Side-chain swaps in a nanobody against a bacterial acyl carrier protein

The target was a bacterial acyl carrier protein: MSEDIGVADRVVALLTQRLGILPEMVKPTAELAEDLGVDSVDAVEFTLGLEREFNVALPDQVIADVRTVQDVIDLVRERTRALSEAGRG

The starting nanobody, numbered sequentially like the target, was: QVKLEESGGGLVQAGGSLRLSCAASGRLSSIVAYGWFRQTPGKERELVAAIRVRGGSTHYADSVKGRFTISRDNAKSTVYLQMNSLKPEDTAVYYCAAHDREIGSYYWGPGTQVTVSS

Co-folded model of the target and the binder:
């Protein structure tokens, strides 16, 4: 399956379509708060969007160290792989 | 179904100022952000400035920070780019763009030429 390939595109789509951040702003190194302007309301909406889009849980402790777009992509990949591996086992 | 029309471009000397306007019309309810892009011949279009419809937060390319200001008049459905301290490197065709969340893509204006002479 192409889950890893599609994760980045789907994260970008949530930022651009739900939060109104232009695609050109969404670089892997962009900081959500300082570069993209994600505030606390946006963060709640974004987190809920990620949880629904990827069928994962993202509690506060899990997201505490997330700062950049790449951090989000890496986190989602990690959580979706853990679910896939648990389902096999 | 969205139409964008830029105005305010022209010739200006280095150090001068211009204000670009972008009038947006049509079905705007799904537009989530507006941007100004620029393009020189032989190069890709680059984002200059963006403003979000929700909350009005702004973003600028490093090359224009402190010199350019994007703003929006909701009542007139108009987006502005105030360009101060212009440099010859700012010479380009400037395009207004509107990002539509339903189609996941941009509507574009036809562009306006800005020429900064030294």
């Amino acid at each position: 399956m192409s889950e890893d390939i599609g994760v980045a595109d789907r994260v970008v789509a949530l930022l651009t379509q739900r939060l109104g951040i232009l695609p050109e702003m969404v670089k892997p190194t962009a900081e959500l708060a300082e570069d993209l302007g994600v505030d606390s309301v946006d963060a709640v909406e974004f987190t809920l969007g990620l949880e629904r889009e990827f069928n994962v849980a993202l509690p506060d402790q899990v997201i505490a160290d997330v700062r950049t777009v790449q951090d989000v992509i890496d986190l989602v990949r990690e959580r979706t792989r853990a679910l896939s591996e648990a389902g096999r086992g | 179904q969205v139409k964008l029309e830029e105005s305010g471009g022209g010739l200006v000397q280095a150090g001068g100022s211009l204000r670009l306007s972008c009038a947006a019309s049509g079905r705007l309810s799904s537009i989530v952000a507006y941007g100004w892009f620029r393009q020189t011949p032989g190069k890709e279009r680059e984002l200059v400035a963006a403003i979000r419809v929700r909350g009005g937060s702004t973003h600028y390319a490093d090359s224009v920070k402190g010199r350019f200001t994007i703003s929006r008049d909701n009542a007139k459905s108009t987006v502005y780019l105030q360009m101060n301290s212009l440099k010859p490197e700012d010479t380009a065709v400037y395009y207004c763009a509107a990002h539509d969340r339903e189609i996941g893509s941009y509507y574009w204006g036809p562009g306006t030429q800005v020429t900064v002479s030294s």

All structures and binding effects here, however plausible, were computed rather than measured.

The first mutant, R52→T in the binder's CDR2, was predicted to bind less well than the starting design. The arginine had hydrogen-bonded to the backbone of target L19 and G37, rested against G20 and formed a salt bridge with D42. With threonine, the binder could not be placed reliably. A short, neutral side chain presumably could not span those sites or pair with the acid. The starting design remained the running best.

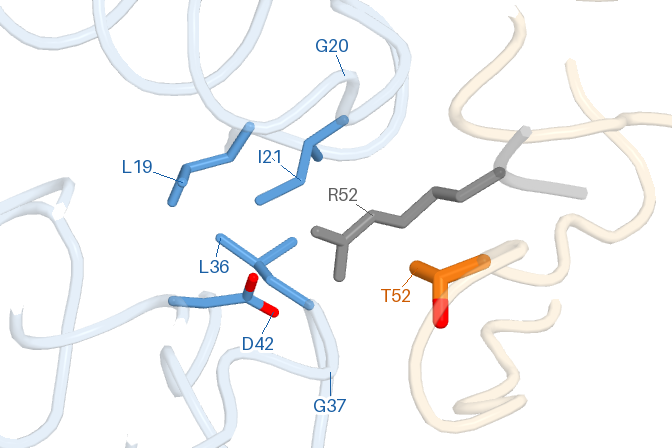
R52→T beside target L19, G20, G37 and D42, with the old side chain gray, the new one orange and target residues blue. In every panel, a dashed line is a polar contact in that particular model; the discussion ignores those that don't recur across predictions.

Y106→K in CDR3 left predicted binding about where it was. The tyrosine had lain against target L22, P23 and E24 and hydrogen-bonded to E24, whereas lysine kept only E24, through a salt bridge. Elsewhere, binder R52 gained contact with target I21 and binder H99 lost T16. The charge pair may have compensated for the lost ring, but tyrosine was retained.

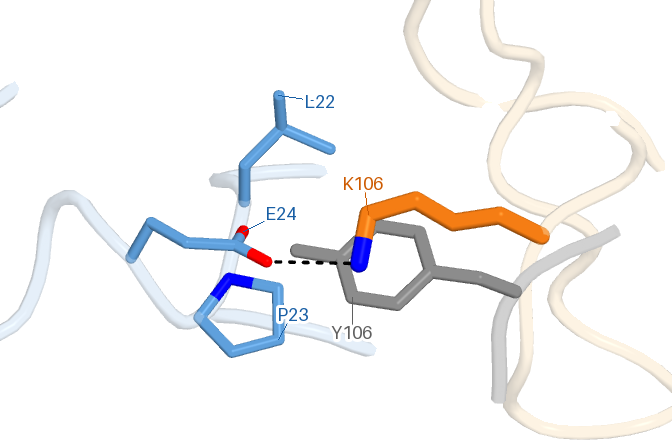
Y106→K with target L22, P23 and E24.

R52→D/R101→Q was computed to be unfavorable for binding. The model gave no dependable complex, leaving neither the CDR2 contacts of R52 nor the CDR3 contact of R101 with target Q17. Aspartate put a negative charge where arginine had paired with target D42, a likely liability, although the two swaps could not be judged separately.

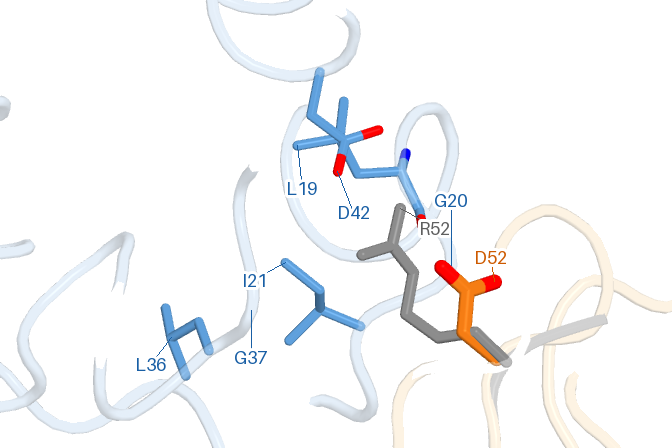
R52→D, laid onto the earlier design's pose, with target L19, G20, G37 and D42.

H99→W/G104→N, both in CDR3, probably improved binding, according to the model. Tryptophan preserved the histidine's contacts with target T16, L22 and P23 and added a hydrogen bond to the T16 backbone. Asparagine hydrogen-bonded to target Q17, which glycine had only grazed. A broad indole suits leucine and proline surfaces, and an amide suits glutamine, so either swap could have contributed. This mutant became the running best.

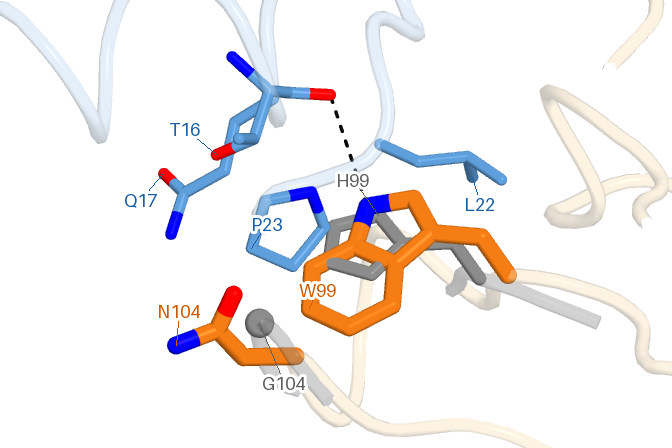
H99→W/G104→N with target T16, Q17, L22 and P23.

With A50→K/S57→T in CDR2, predicted binding moved sharply downward. The small alanine had sat against target L22, and the serine had just brushed G37. No convincing arrangement emerged for the mutant. Forcing a long, charged lysine against a leucine seemed the likelier problem, but the threonine could not be cleared.

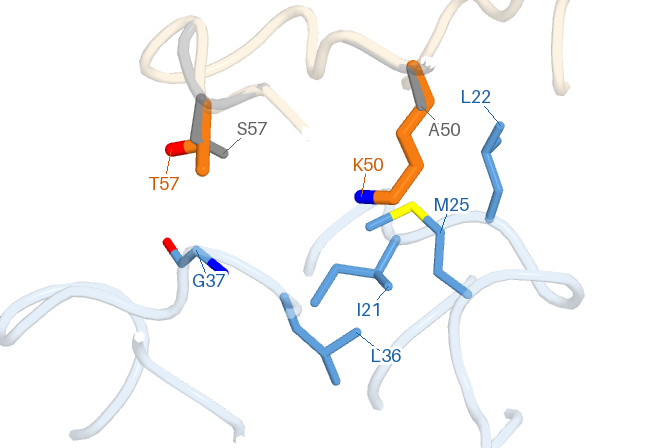
A50→K/S57→T, laid onto the earlier design's pose, with target L22, M25 and G37.

The binder carrying A50→G/R52→I was predicted to fall far short of the running best, and its position on the target was uncertain. Glycine removed the methyl group that had met target L22. Isoleucine might have suited target L19 and I21, which R52 touched in the running best, but its side chain could supply neither the backbone hydrogen bonds nor the salt bridge to D42. Both losses may have mattered.

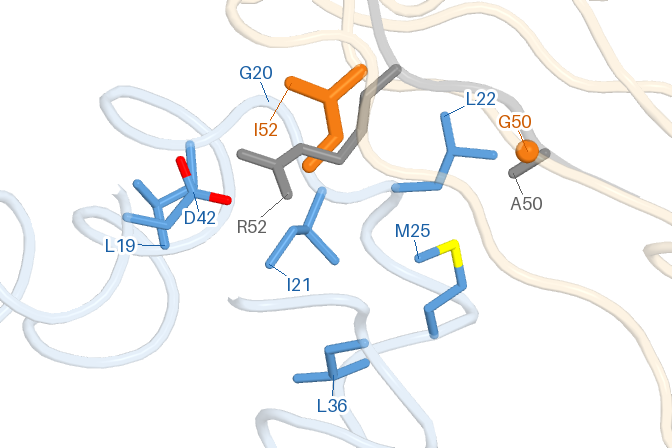
A50→G/R52→I with target L19, I21, L22 and D42.

What S57→T/Y106→D did to modelled binding was weaken it greatly, leaving no trustworthy complex. Aspartate gave up the tyrosine's cover of target L22 and P23 and brought an acid toward E24. Since lysine had been tolerated here, charge repulsion was a more plausible explanation than loss of the ring alone, though S57→T, beside target G37, again confounded the comparison.

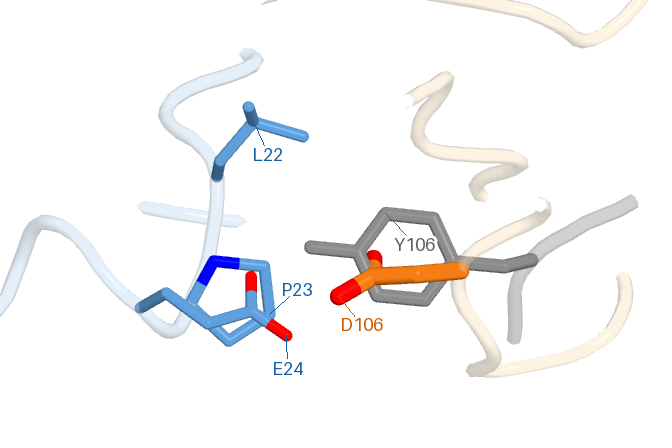
Y106→D with target L22, P23 and E24.

For R52→W/R54→H, the predicted effect on binding was strongly unfavorable. In the running best, both CDR2 arginines had formed salt bridges with target D42, and R54 had also reached E45. The mutant found no well-defined binding position. A bulky indole and a mostly neutral histidine were probably poor replacements for flexible, positive side chains beside these acids.

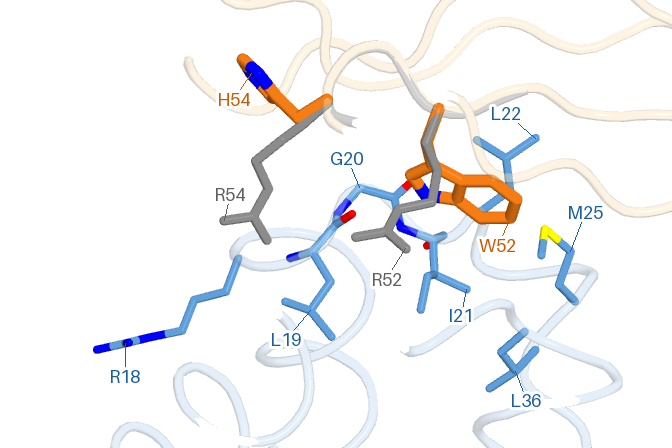
R52→W/R54→H, laid onto the earlier design's pose, with target L19, G20, I21 and L36.

V32→L/E102→D was expected to improve binding. In CDR1, leucine lay against target G20 as valine had, while binder position 102 in CDR3 made no lasting target contact as either acid. Binder N104 also settled against target Q17. Leucine may have fitted more closely over the glycine, which has no side chain to obstruct it, but these small differences did not clearly explain the gain. Both swaps entered the running best.

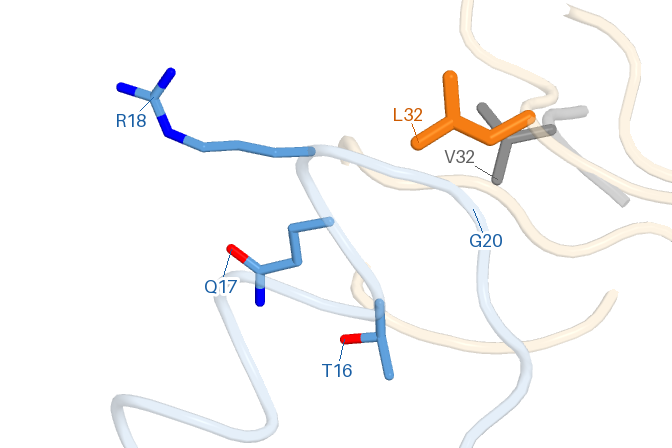
V32→L with target T16, Q17, R18 and G20.

Under W99→E/Y106→Q, the computed direction of binding was steeply down, with no reliable fit to the target. Both CDR3 rings disappeared at once: the tryptophan had covered target T16, L22 and P23, and the tyrosine L22 and E24. Flexible polar side chains likely covered the nonpolar part of this patch poorly, and the new glutamate added negative charge against an already acidic target.

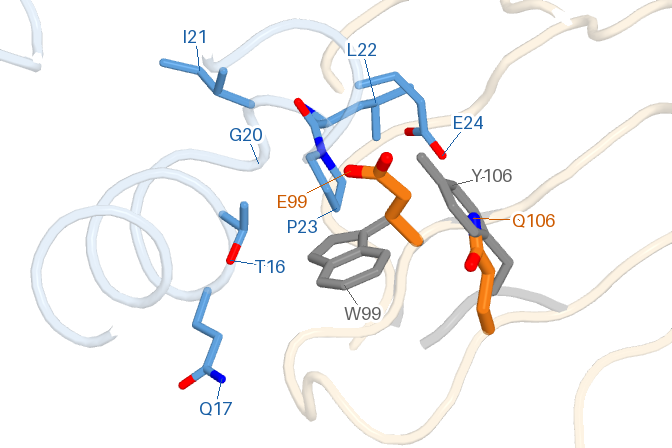
W99→E/Y106→Q, laid onto the earlier design's pose, with target T16, L22, P23 and E24.

The mutant with A33→V/R52→Y greatly underperformed the running best in predicted binding and could not be docked with any certainty. The CDR1 alanine had only skimmed target G20 and L22, and valine may have crowded that spot. Tyrosine could donate a hydrogen bond, as R52 had to the target L19 backbone, but had no charge for D42. Which swap cost more was unresolved.

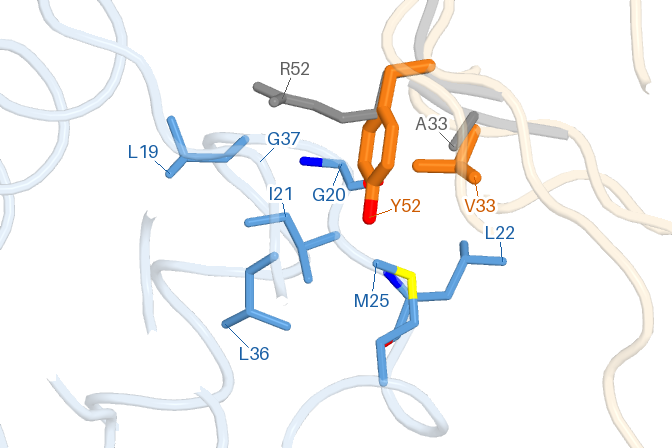
A33→V/R52→Y, laid onto the earlier design's pose, with target L19, G20, I21 and L22.

R54→Y did little to predicted binding. The arginine had formed salt bridges with target D39 and D42 in the running best, and the tyrosine made no persistent target contact. Those bridges were apparently dispensable, perhaps because R54 was exposed to water and shifted among neighboring acids from one design to the next. With nothing gained, arginine stayed.

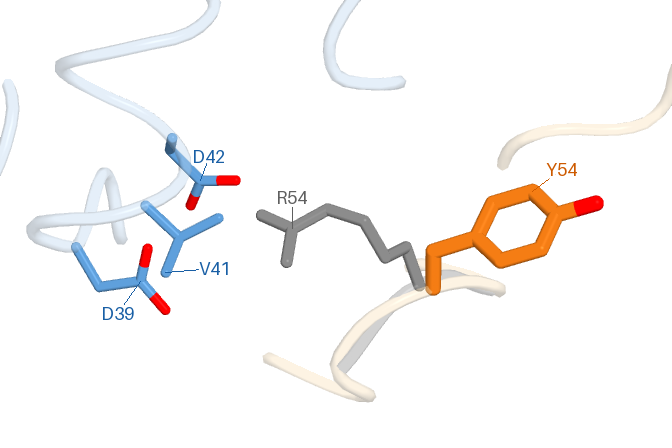
R54→Y with target D39, V41 and D42.

L32→G/R52→V was modelled as highly unfavorable for binding, and the complex was poorly defined. Glycine stripped away the side chain that had covered target G20. Valine was nonpolar and probably too short to reproduce the arginine's reach across target L19, I21 and D42. Because replacing R52 had already been costly on its own, this mutant said little about position 32.

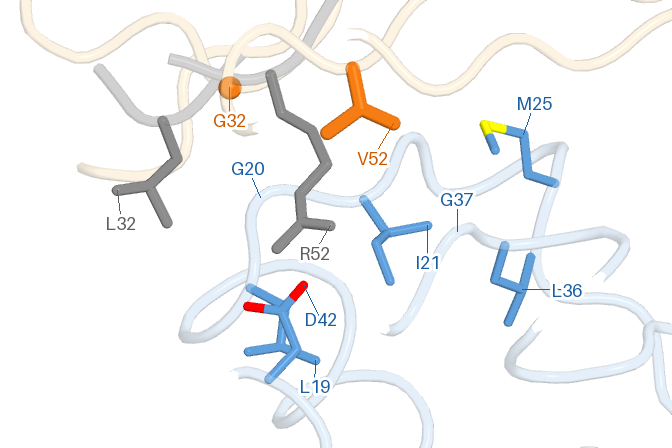
L32→G/R52→V with target L19, G20, I21 and D42.

G55→S in CDR2 probably strengthened binding, by the model's estimate. Glycine had made no consistent contact, while serine lightly touched target D39, and the neighboring binder R54 gained contact with target V41. So faint a touch hardly explained the gain, and serine may instead have helped by restraining the loop. The swap was carried into the running best.

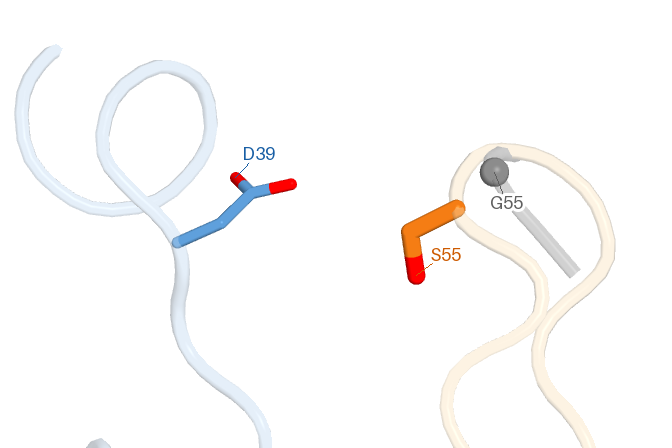
G55→S with target D39.

R52→G sent predicted binding far downward, and the binder had no credible placement. Deleting the side chain removed what had hydrogen-bonded to the backbone of target L19 and G37, lain along L19 and I21, and paired with D42. As a lone swap that added no bulk, it suggested that the arginine's own interactions were needed and that crowding alone could not account for the earlier results at this position.

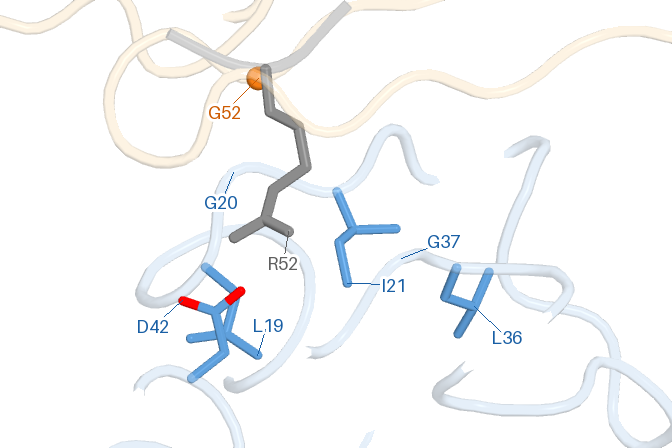
R52→G with target L19, I21, G37 and D42.

The binder carrying S57→T/R101→E was predicted to bind far less well than the running best. Threonine made firmer contact with target G37, where serine had only brushed L36 and G37, and glutamate grazed target Q17 just as arginine had. Meanwhile, binder R54 lost V41 and its salt bridges with target D39 and D42. That loss seemed insufficient by itself, given the tolerance of R54→Y. Charge reversal against an acidic target or a displaced CDR2 could have contributed, but neither swap was tested alone.

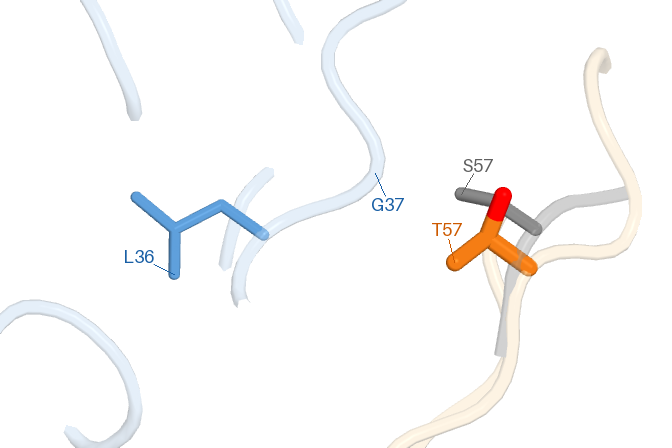
S57→T with target L36 and G37.

The best design overall combined V32→L/G55→S/H99→W/E102→D/G104→N. It had a confidently modelled interface and was predicted to bind far better than the start.

Its sequence was: QVKLEESGGGLVQAGGSLRLSCAASGRLSSILAYGWFRQTPGKERELVAAIRVRSGSTHYADSVKGRFTISRDNAKSTVYLQMNSLKPEDTAVYYCAAWDRDINSYYWGPGTQVTVSS

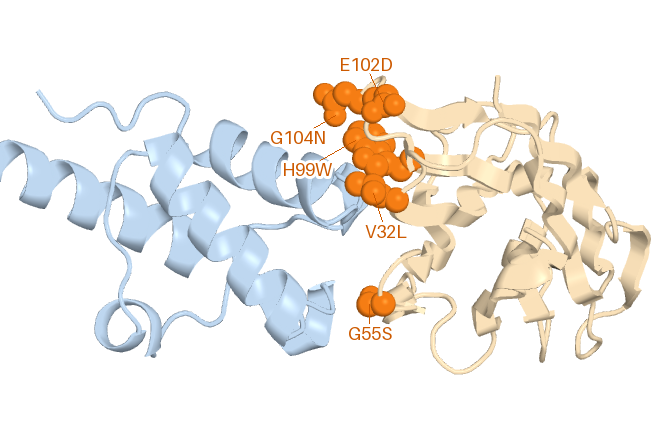
The whole final complex, with the target pale blue, the binder pale orange and side chains that differ from the start as orange spheres.

Above all, the predictions favored arginine at binder position 52, where one long side chain could hydrogen-bond to the target's L19 and G37 backbone, lie along L19 and I21, and pair with D42. Every mutant that replaced it did worse. They also favored nonpolar cover around target L22, supplied by a small A50 and the rings of W99 and Y106, with W99 also reaching target T16 and P23. Position 106 suited a partner for target E24, either tyrosine or lysine. Binder F37, L47 and H59 completed the patch over target L22, E24 and M25, but were never varied.

At the edges, the favored design had leucine at 32 over target G20, asparagine at 104 for Q17 and a small serine at 55 near D39, though only the serine's benefit was isolated. Position 54 tolerated tyrosine despite the loss of its salt bridges. Beyond replacing R52, the predictions argued against new acids at binder positions 99, 101 and 106, lysine or glycine at 50, and threonine at 57, with the caution that each of these was seen only alongside another swap.